# Substitutions in an antibody Fv directed at an ArsR family regulator

The target was an ArsR family transcriptional regulator from Acetobacteraceae, or possibly one domain of it, with the sequence: MSSAVRRALLEDRRWFVLDAIAQMADRRLNADIILMILRNMGRPAGVDDIREDLEHLEREGCVTLERMNVSPGRSLWVATLTAEGLQVRDNTREVPGVALRRPL

The starting binder was an antibody Fv: VH: EVQLVQSGAEVKKPGESLKISCKGSGYDFANSVIGWVRQMPGKGLEWMGMIFIALSLTRYSPSFQGQVTISADKSITTAYLQWSSLKASDTAMYYCARLQDLFDDDDDMPWGQGTLVTVSS VL: DIVMTQTPLSSPVTLGQPASISCRSSQSLVDSDGDNQLSWLQQRPGQPPRLLIYKGSNRLSGVPDRFSGSGAGTDFTLKISRVEAEDVGVYYCMQSDWLPLTFGGGTKVEIK

Modelled complex:
């Protein structure tokens, strides 16, 4: 896959990560549920892909992440949407690596 | 194997609308990224934009943003390129090509045969 | 936008002799995986383009081994070791590292 095409697909997926969190009443969602939502939309993704997306979104100020150890060798990541992240989801703010896309 | 068959040549007048098609064969077309490329008479290649067919996700070259619309119909495995109001400067050969598979299993880049569009008064 | 500069514009070649085509990009085409996002296309007279070389040097299956790609970063070369009659056409480099996708201006290969 060309990196230009891969970037375009990844940027769109990251918008949908924000959208999934934004639909929660408390703007908070764990990575495993985010992954399930994206897969139900027909997007091929693994847990490492979602974690990379969330780390990028955290670096851009769009989410905050809590990483909790639930058992030895297993952690739970919970993302909380920031005001800036909601602006990016709503297409009123632009950040690198996230698509410009309107909510339906 | 994806094969791309484009609609036939068009002769148009300035101001008319046009929609040309690129039909893929095989179920893998639905998971493809289809690009559109313009080649003006005697000139090189210009990328116009692309669509992830399964996602209806479009990206345009800045030179073509707002000038054309790229779309697809997944039920008939067809991508489209359309103009609302043609100009004489739109006279060119238009190619579609499969740039990528969403699953990235194939490095090939099949091209359609091209659609010649002639716009003259 | 990444500007792609091809030389020469025209390469008349005696049958059976080599041809060499240069492509330079305005910025590095190396992606985060270390791959050069540079392709070479061939357009025979009256035909659509076809892919020959991807990622700078990888020959697509079914492409004759007289075609080879080399180079990295910003400087790339397509070589045809012994030009045959069916090699007549225009050759383009294309970068796929960043949108918009951009092409070189093309190099016409012809038999003299």
């Amino acid at each position: 896959m060309s990196s230009a095409v891969r970037r375009a697909l990844l940027e769109d997926r990251r918008w949908f990560v924000l959208d999934a969190i934004a639909q929660m009443a408390d703007r908070r969602l764990n990575a495993d549920i985010i992954l399930m939502i994206l897969r139900n939309m027909g997007r091929p993704a693994g847990v490492d892909d979602i974690r990379e997306d969330l780390e990028h979104l955290e670096r851009e100020g769009c989410v905050t992440l809590e990483r909790m150890n639930v058992s030895p060798g297993r952690s739970l990541w919970v993302a909380t949407l920031t005001a800036e992240g909601l602006q990016v989801r709503d297409n009123t703010r632009e950040v690198p690596g996230v698509a410009l896309r309107r909510p339906l | 194997e994806v094969q791309l068959v484009q609609s036939g040549a068009e002769v148009k007048k300035p101001g008319e609308s046009l929609k040309i098609s690129c039909k893929g064969s095989g179920y893998d077309f639905a998971n493809s990224v289809i690009g559109w490329v313009r080649q003006m008479p005697g000139k090189g290649l210009e990328w116009m934009g692309m669509i992830f067919i399964a996602l209806s996700l479009t990206r345009y070259s800045p030179s073509f943003q707002g000038q054309v619309t790229i779309s697809a119909d997944k039920s008939i495995t067809t991508a489209y390129l359309q103009w609302s109001s043609l100009k004489a400067s739109d006279t060119a050969m238009y190619y579609c090509a499969r740039l990528q598979d969403l699953f990235d299993d194939d490095d090939d880049m099949p091209w359609g045969q091209g659609t010649l569009v002639t716009v003259s008064s | 936008d990444i500007v792609m500069t091809q030389t020469p514009l025209s390469s008349p070649v005696t049958l059976g002799q080599p041809a060499s085509i240069s492509c330079r990009s305005s910025q590095s085409l190396v992606d985060s995986d270390g791959d050069n996002q540079l392709s070479w296309l061939q357009q025979r007279p009256g035909q659509p383009p076809r892919l020959l070389i991807y990622k700078g040097s990888n020959r697509l299956s079914g492409v004759p081994d007289r075609f080879s790609g080399s180079g990295a970063g910003t400087d790339f070369t397509l070589k045809i070791s012994r030009v045959e009659a069916e090699d007549v056409g225009v050759y383009y480099c294309m970068q796929s590292d960043w949108l918009p996708l951009t092409f070189g201006g093309g190099t016409k290969v012809e038999i003299k």

The site comprised the target's N-terminal M1 and S2, the following helix from S3 to D12, and loop residues G42, R43, P44 and A99. Numbering is sequential along each chain; binder residues are marked VH or VL, and unmarked residues belong to the target. All structures and binding outcomes were computed, not measured. Each candidate was built on, and compared with, the best design so far, termed the reference.

## VH Q100H/D104N

With VH Q100H/D104N, predicted binding was essentially unchanged relative to the starting reference. In CDR-H3, histidine preserved the glutamine's contacts with M1 and V5 but not S2, while VH 104 made no lasting contact as either residue. Neither substitution was kept.

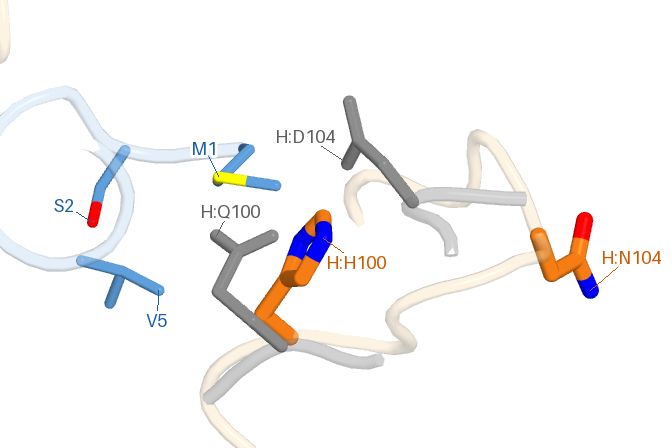
VH Q100H/D104N near target M1, S2 and V5, with old side chains gray, new ones orange and target residues blue. Each close-up shows one of several predicted models, with close polar atoms joined by dashes; a bond that most other predictions lack is treated as absent in the text.

## VH L55F

The VH L55F variant was predicted to keep its affinity. The larger CDR-H2 side chain still lay against R43 and also reached L9, and VH Q100 gained a hydrogen bond to the S2 backbone. These additions brought no evident advantage, and leucine stayed.

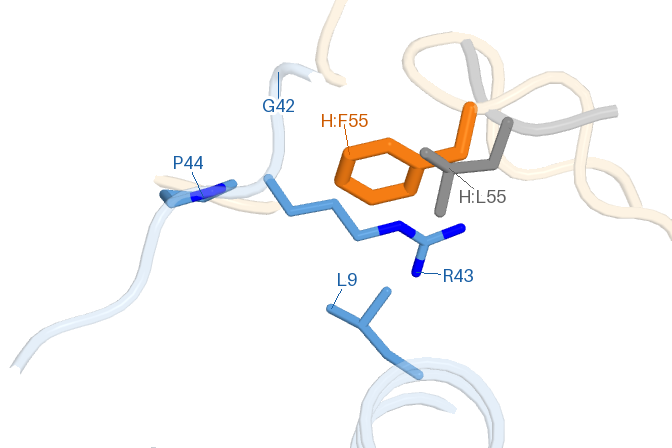
VH L55F with target L9, G42, R43 and P44.

## VH F52I/VL Q37E

With VH F52I/VL Q37E, the modelled binder gripped the target better. In CDR-H2, isoleucine touched only L9, whereas phenylalanine had also met V5 and A8. In CDR-L1, glutamate retained the packing against S2 and S3 and the hydrogen bond to the S3 backbone. Nearby, VH Q100 exchanged packing against S2 for hydrogen bonds to it.

A carboxylate may suit the start of a helix, where backbone NH groups lack partners, although neither substitution was tested alone. Both entered the reference.

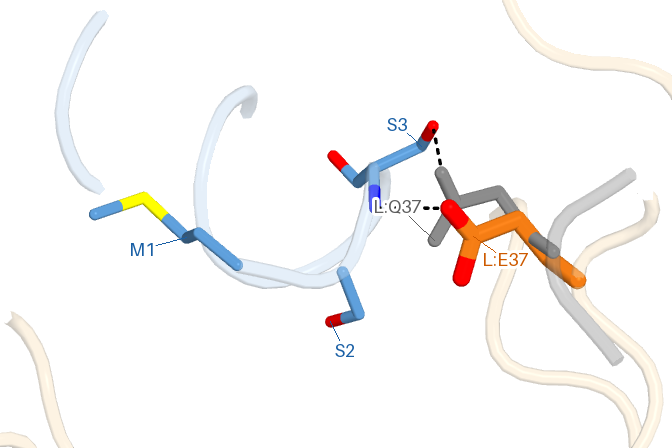
VL Q37E with target M1, S2 and S3.

## VH Q100E/VL D97W

Predicted binding improved with VH Q100E/VL D97W. The glutamate preserved the hydrogen bonds to S2 and packed against S2 and V5, while VH L102 picked up M1 and VH L57 reached L9. In CDR-L3, tryptophan gave up a salt bridge to R7 and replaced a hydrogen bond to S3 with packing, but the backbone bonds to A4 and R7 survived. Another acid near the target's N-terminus plausibly helped, though this pair could not establish that. Both were carried forward.

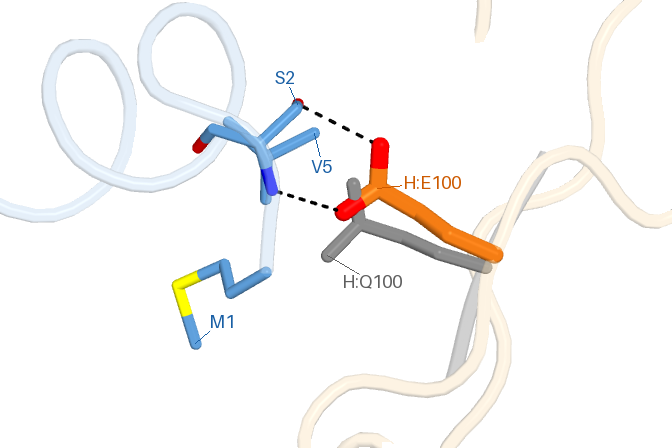
VH Q100E with target M1, S2 and V5.

## VL N58T/S96D

The VL N58T/S96D variant retained about the same computed affinity. Aspartate in CDR-L3 added contact with S2 and kept the main-chain hydrogen bond to A4, while VL 58 in CDR-L2 had no stable contact before or after. The reference stood.

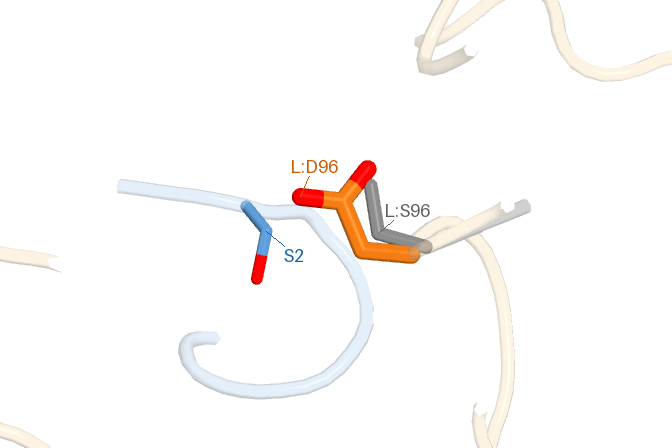
VL S96D beside target S2.

## VH A54L

With VH A54L, the binder was predicted to hold the target more tightly. Alanine at this CDR-H2 position had made no persistent contact, whereas leucine grazed P44. Packing was lost between VH R59 and A8 and between VL W97 and S3. A small hydrophobic contact with proline may have helped, but so light a touch explained the gain poorly. This candidate became the reference.

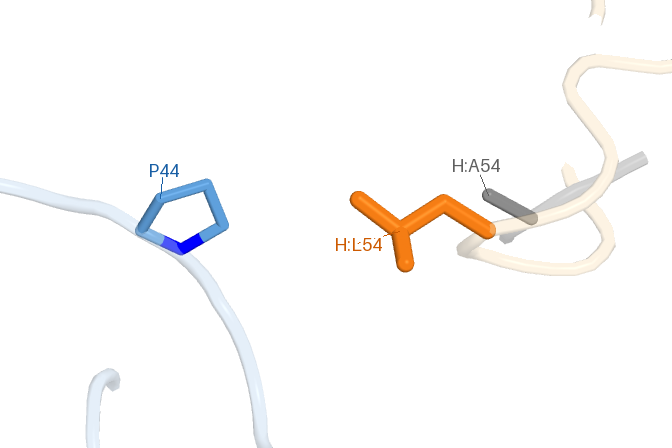
VH A54L beside target P44.

## VL E37L

VL E37L greatly weakened predicted binding relative to the reference. Leucine still rested against S2 and S3 but could not reproduce the glutamate's hydrogen bonds to S3 and its backbone. The position therefore appeared to need an acceptor for the polar groups at the helix start, and glutamate was retained.

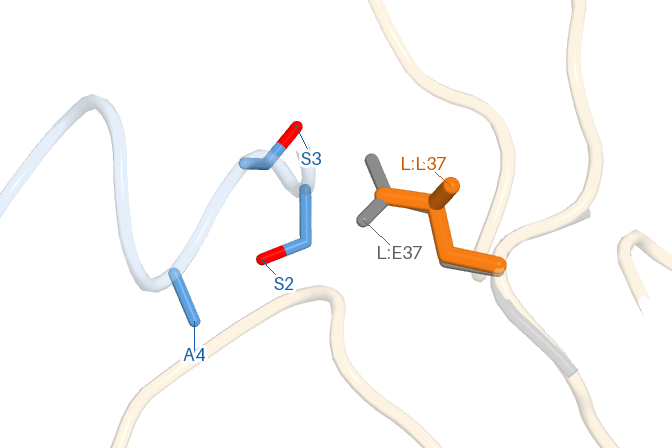
VL E37L with target S2, S3 and A4.

## VH I53V/VL W97D

The VH I53V/VL W97D variant was expected to keep its affinity. Restoring aspartate recovered the R7 salt bridge and left the backbone bonds intact, while neither residue at VH 53 engaged the target steadily. The neutral reversion suggested that the earlier paired gain owed more to VH Q100E than to the tryptophan. The reference was unchanged.

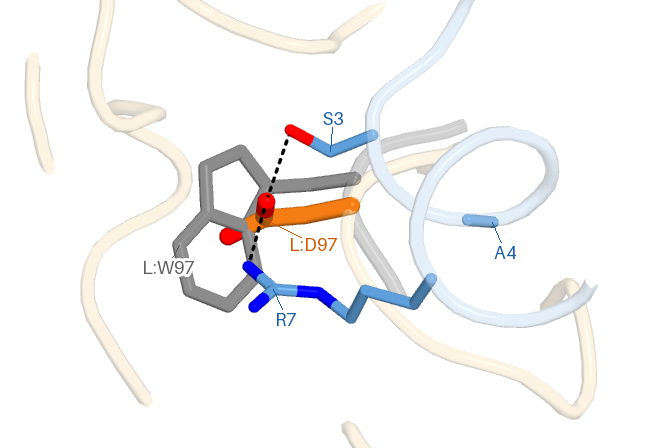
VL W97D with target S3, A4 and R7.

## VL D31F

With VL D31F, the modelled grip on the target loosened. The CDR-L1 aspartate had only brushed S3, whereas phenylalanine packed against S3 and R6. VL W97 gained a backbone hydrogen bond to S3, but VL E37 lost one of its bonds to that serine. This disturbance, or the removal of negative charge near R6, may have outweighed the added packing. The substitution was discarded.

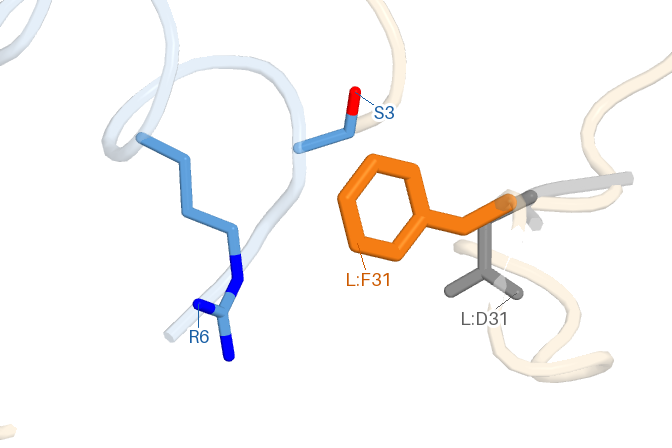
VL D31F with target S3 and R6.

## VH L102M/VL E37L

Computed binding fell far below the reference with VH L102M/VL E37L. Methionine in CDR-H3 contacted L9 where leucine had contacted M1, and VL 37 again lost its hydrogen bonds to S3. Because VL E37L alone had caused a large loss, the methionine's effect could not be judged. Neither was adopted.

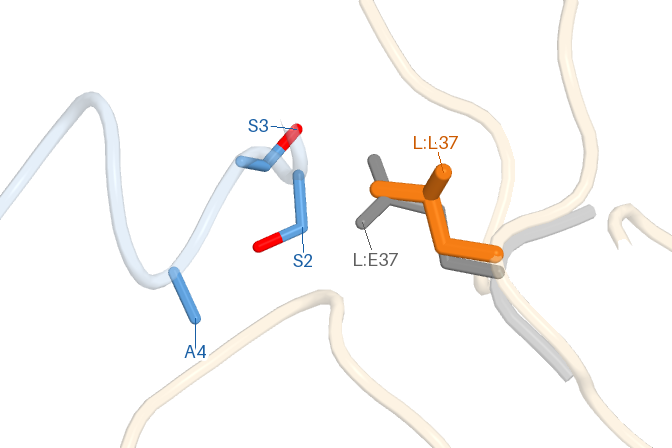
VL E37L with target S2, S3 and A4.

## VH S56N/E100A

The VH S56N/E100A variant was predicted to lose affinity. Alanine touched M1 but lacked the glutamate's hydrogen bonds to S2 and its packing against S2 and V5. Among other shifts, the backbone bond between VL W97 and A4 disappeared. VH 56 made no steady contact in either form, so removal of the glutamate was the likelier cause, though it was not isolated. The reference was retained.

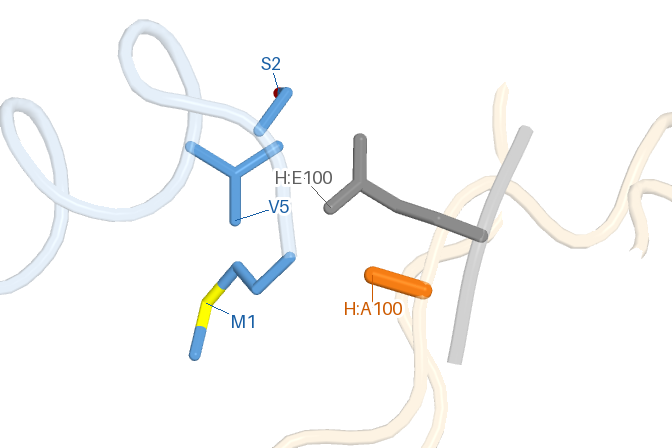
VH E100A with target M1, S2 and V5.

## VL V30L/W97D

With VL V30L/W97D, the binder was modelled to hold the target about as well as before. Aspartate again formed the R7 salt bridge alongside the backbone bonds, and VL 30 remained without a stable contact. VL D31 gained a hydrogen bond to S3, while VH L57 lost touch with L9. VL 97 again seemed to act chiefly through its main chain, and the pair was not kept.

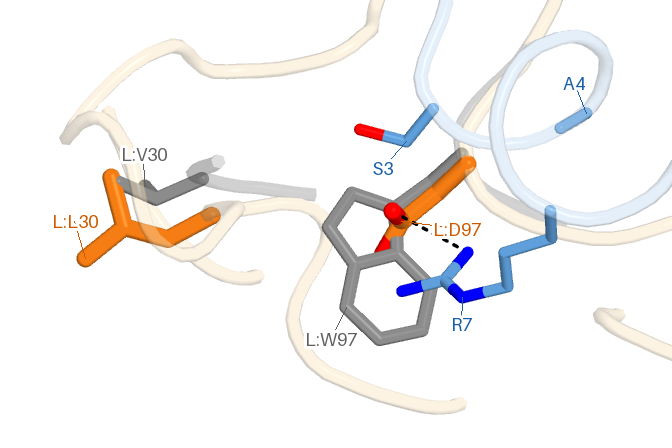
VL V30L/W97D with target S3, A4 and R7.

## VH L102N

VH L102N weakened predicted binding relative to the reference. Leucine had packed against M1, which the polar asparagine scarcely reached. New contacts from VH E100 to M1 and from VL W97 to S3 apparently did not compensate. The target's methionine probably favored a nonpolar neighbor, and leucine stayed.

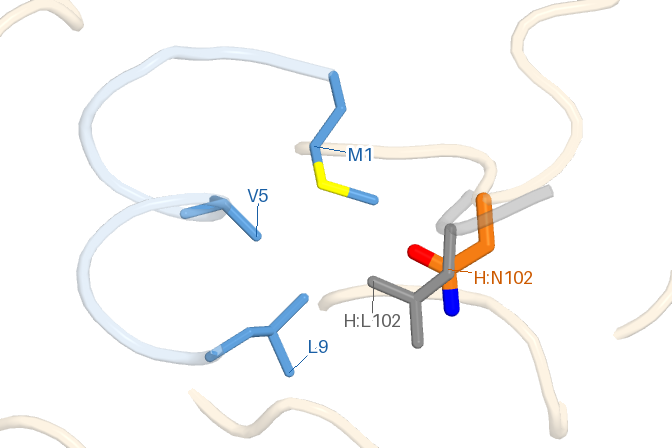
VH L102N with target M1, V5 and L9.

## VH L54Q

The VH L54Q variant lost computed affinity. Glutamine did not maintain the leucine's faint contact with P44 and was rejected. Leucine had now outperformed both a smaller and a more polar residue, suggesting a preference for hydrophobic bulk, although the structural evidence remained thin.

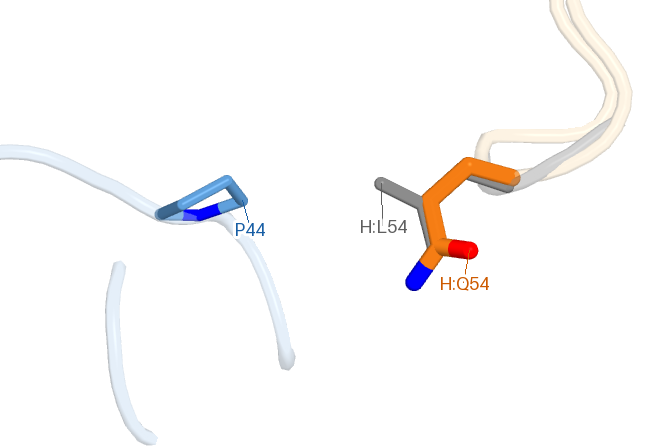
VH L54Q beside target P44.

## VH T58N/VL L99R

With VH T58N/VL L99R, the binder was predicted to grip the target far less well. In the reference, VL L99 in CDR-L3 lay against A4, while VH T58 in CDR-H2 had no regular contact. The variant could not be placed reliably on the target, so its contacts were unknown. A long, charged arginine may have fitted poorly against the small, nonpolar A4, but the substitutions were not separated. Both were rejected.

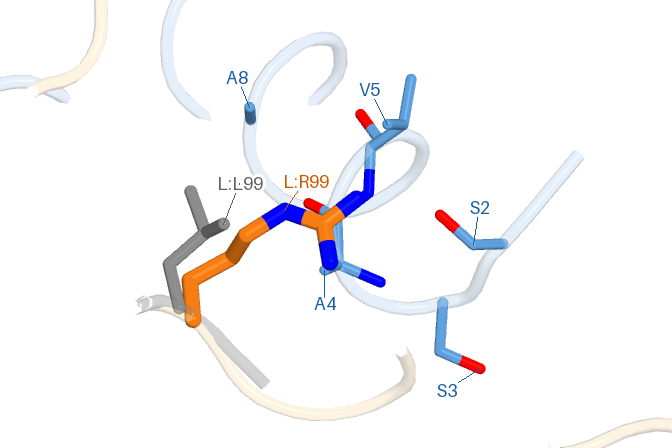
VL L99R laid onto the reference pose, with target S2, S3, A4, V5 and A8.

## The final design and the target's preferences

The best design combined VH F52I/A54L/Q100E with VL Q37E/D97W. Its predicted binding was far better than that of the starting Fv, and its interface was modelled with moderate confidence. Its sequence was: VH: EVQLVQSGAEVKKPGESLKISCKGSGYDFANSVIGWVRQMPGKGLEWMGMIIILLSLTRYSPSFQGQVTISADKSITTAYLQWSSLKASDTAMYYCARLEDLFDDDDDMPWGQGTLVTVSS VL: DIVMTQTPLSSPVTLGQPASISCRSSQSLVDSDGDNELSWLQQRPGQPPRLLIYKGSNRLSGVPDRFSGSGAGTDFTLKISRVEAEDVGVYYCMQSWWLPLTFGGGTKVEIK

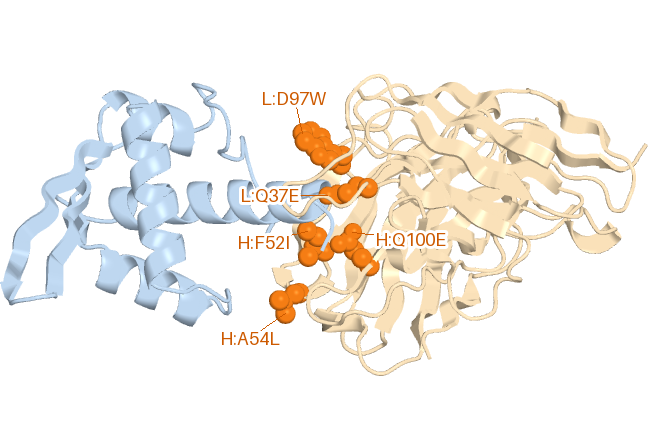
The final complex, with the target pale blue, the binder pale orange and side chains differing from the start as orange spheres.

The predictions favored hydrogen-bond acceptors around the start of the target's first helix, with glutamate at VL 37 engaging S3 and glutamate at VH 100 engaging S2. The backbone of VL 96 and VL 97 bonded to A4, and each position tolerated aspartate without benefit.

Around this polar center, the favored design placed nonpolar side chains: VH L102 against M1, VL L99 against A4, VH V33 and VH M50 against V5, VH I52 and VH L57 against L9, and VH L54 near P44. The predictions argued against leucine at VL 37, phenylalanine at VL 31 and polar amides at VH 54 or VH 102. On paired evidence only, they also disfavored alanine at VH 100 and arginine at VL 99. Extra packing or a restored salt bridge was not in itself enough to improve predicted binding.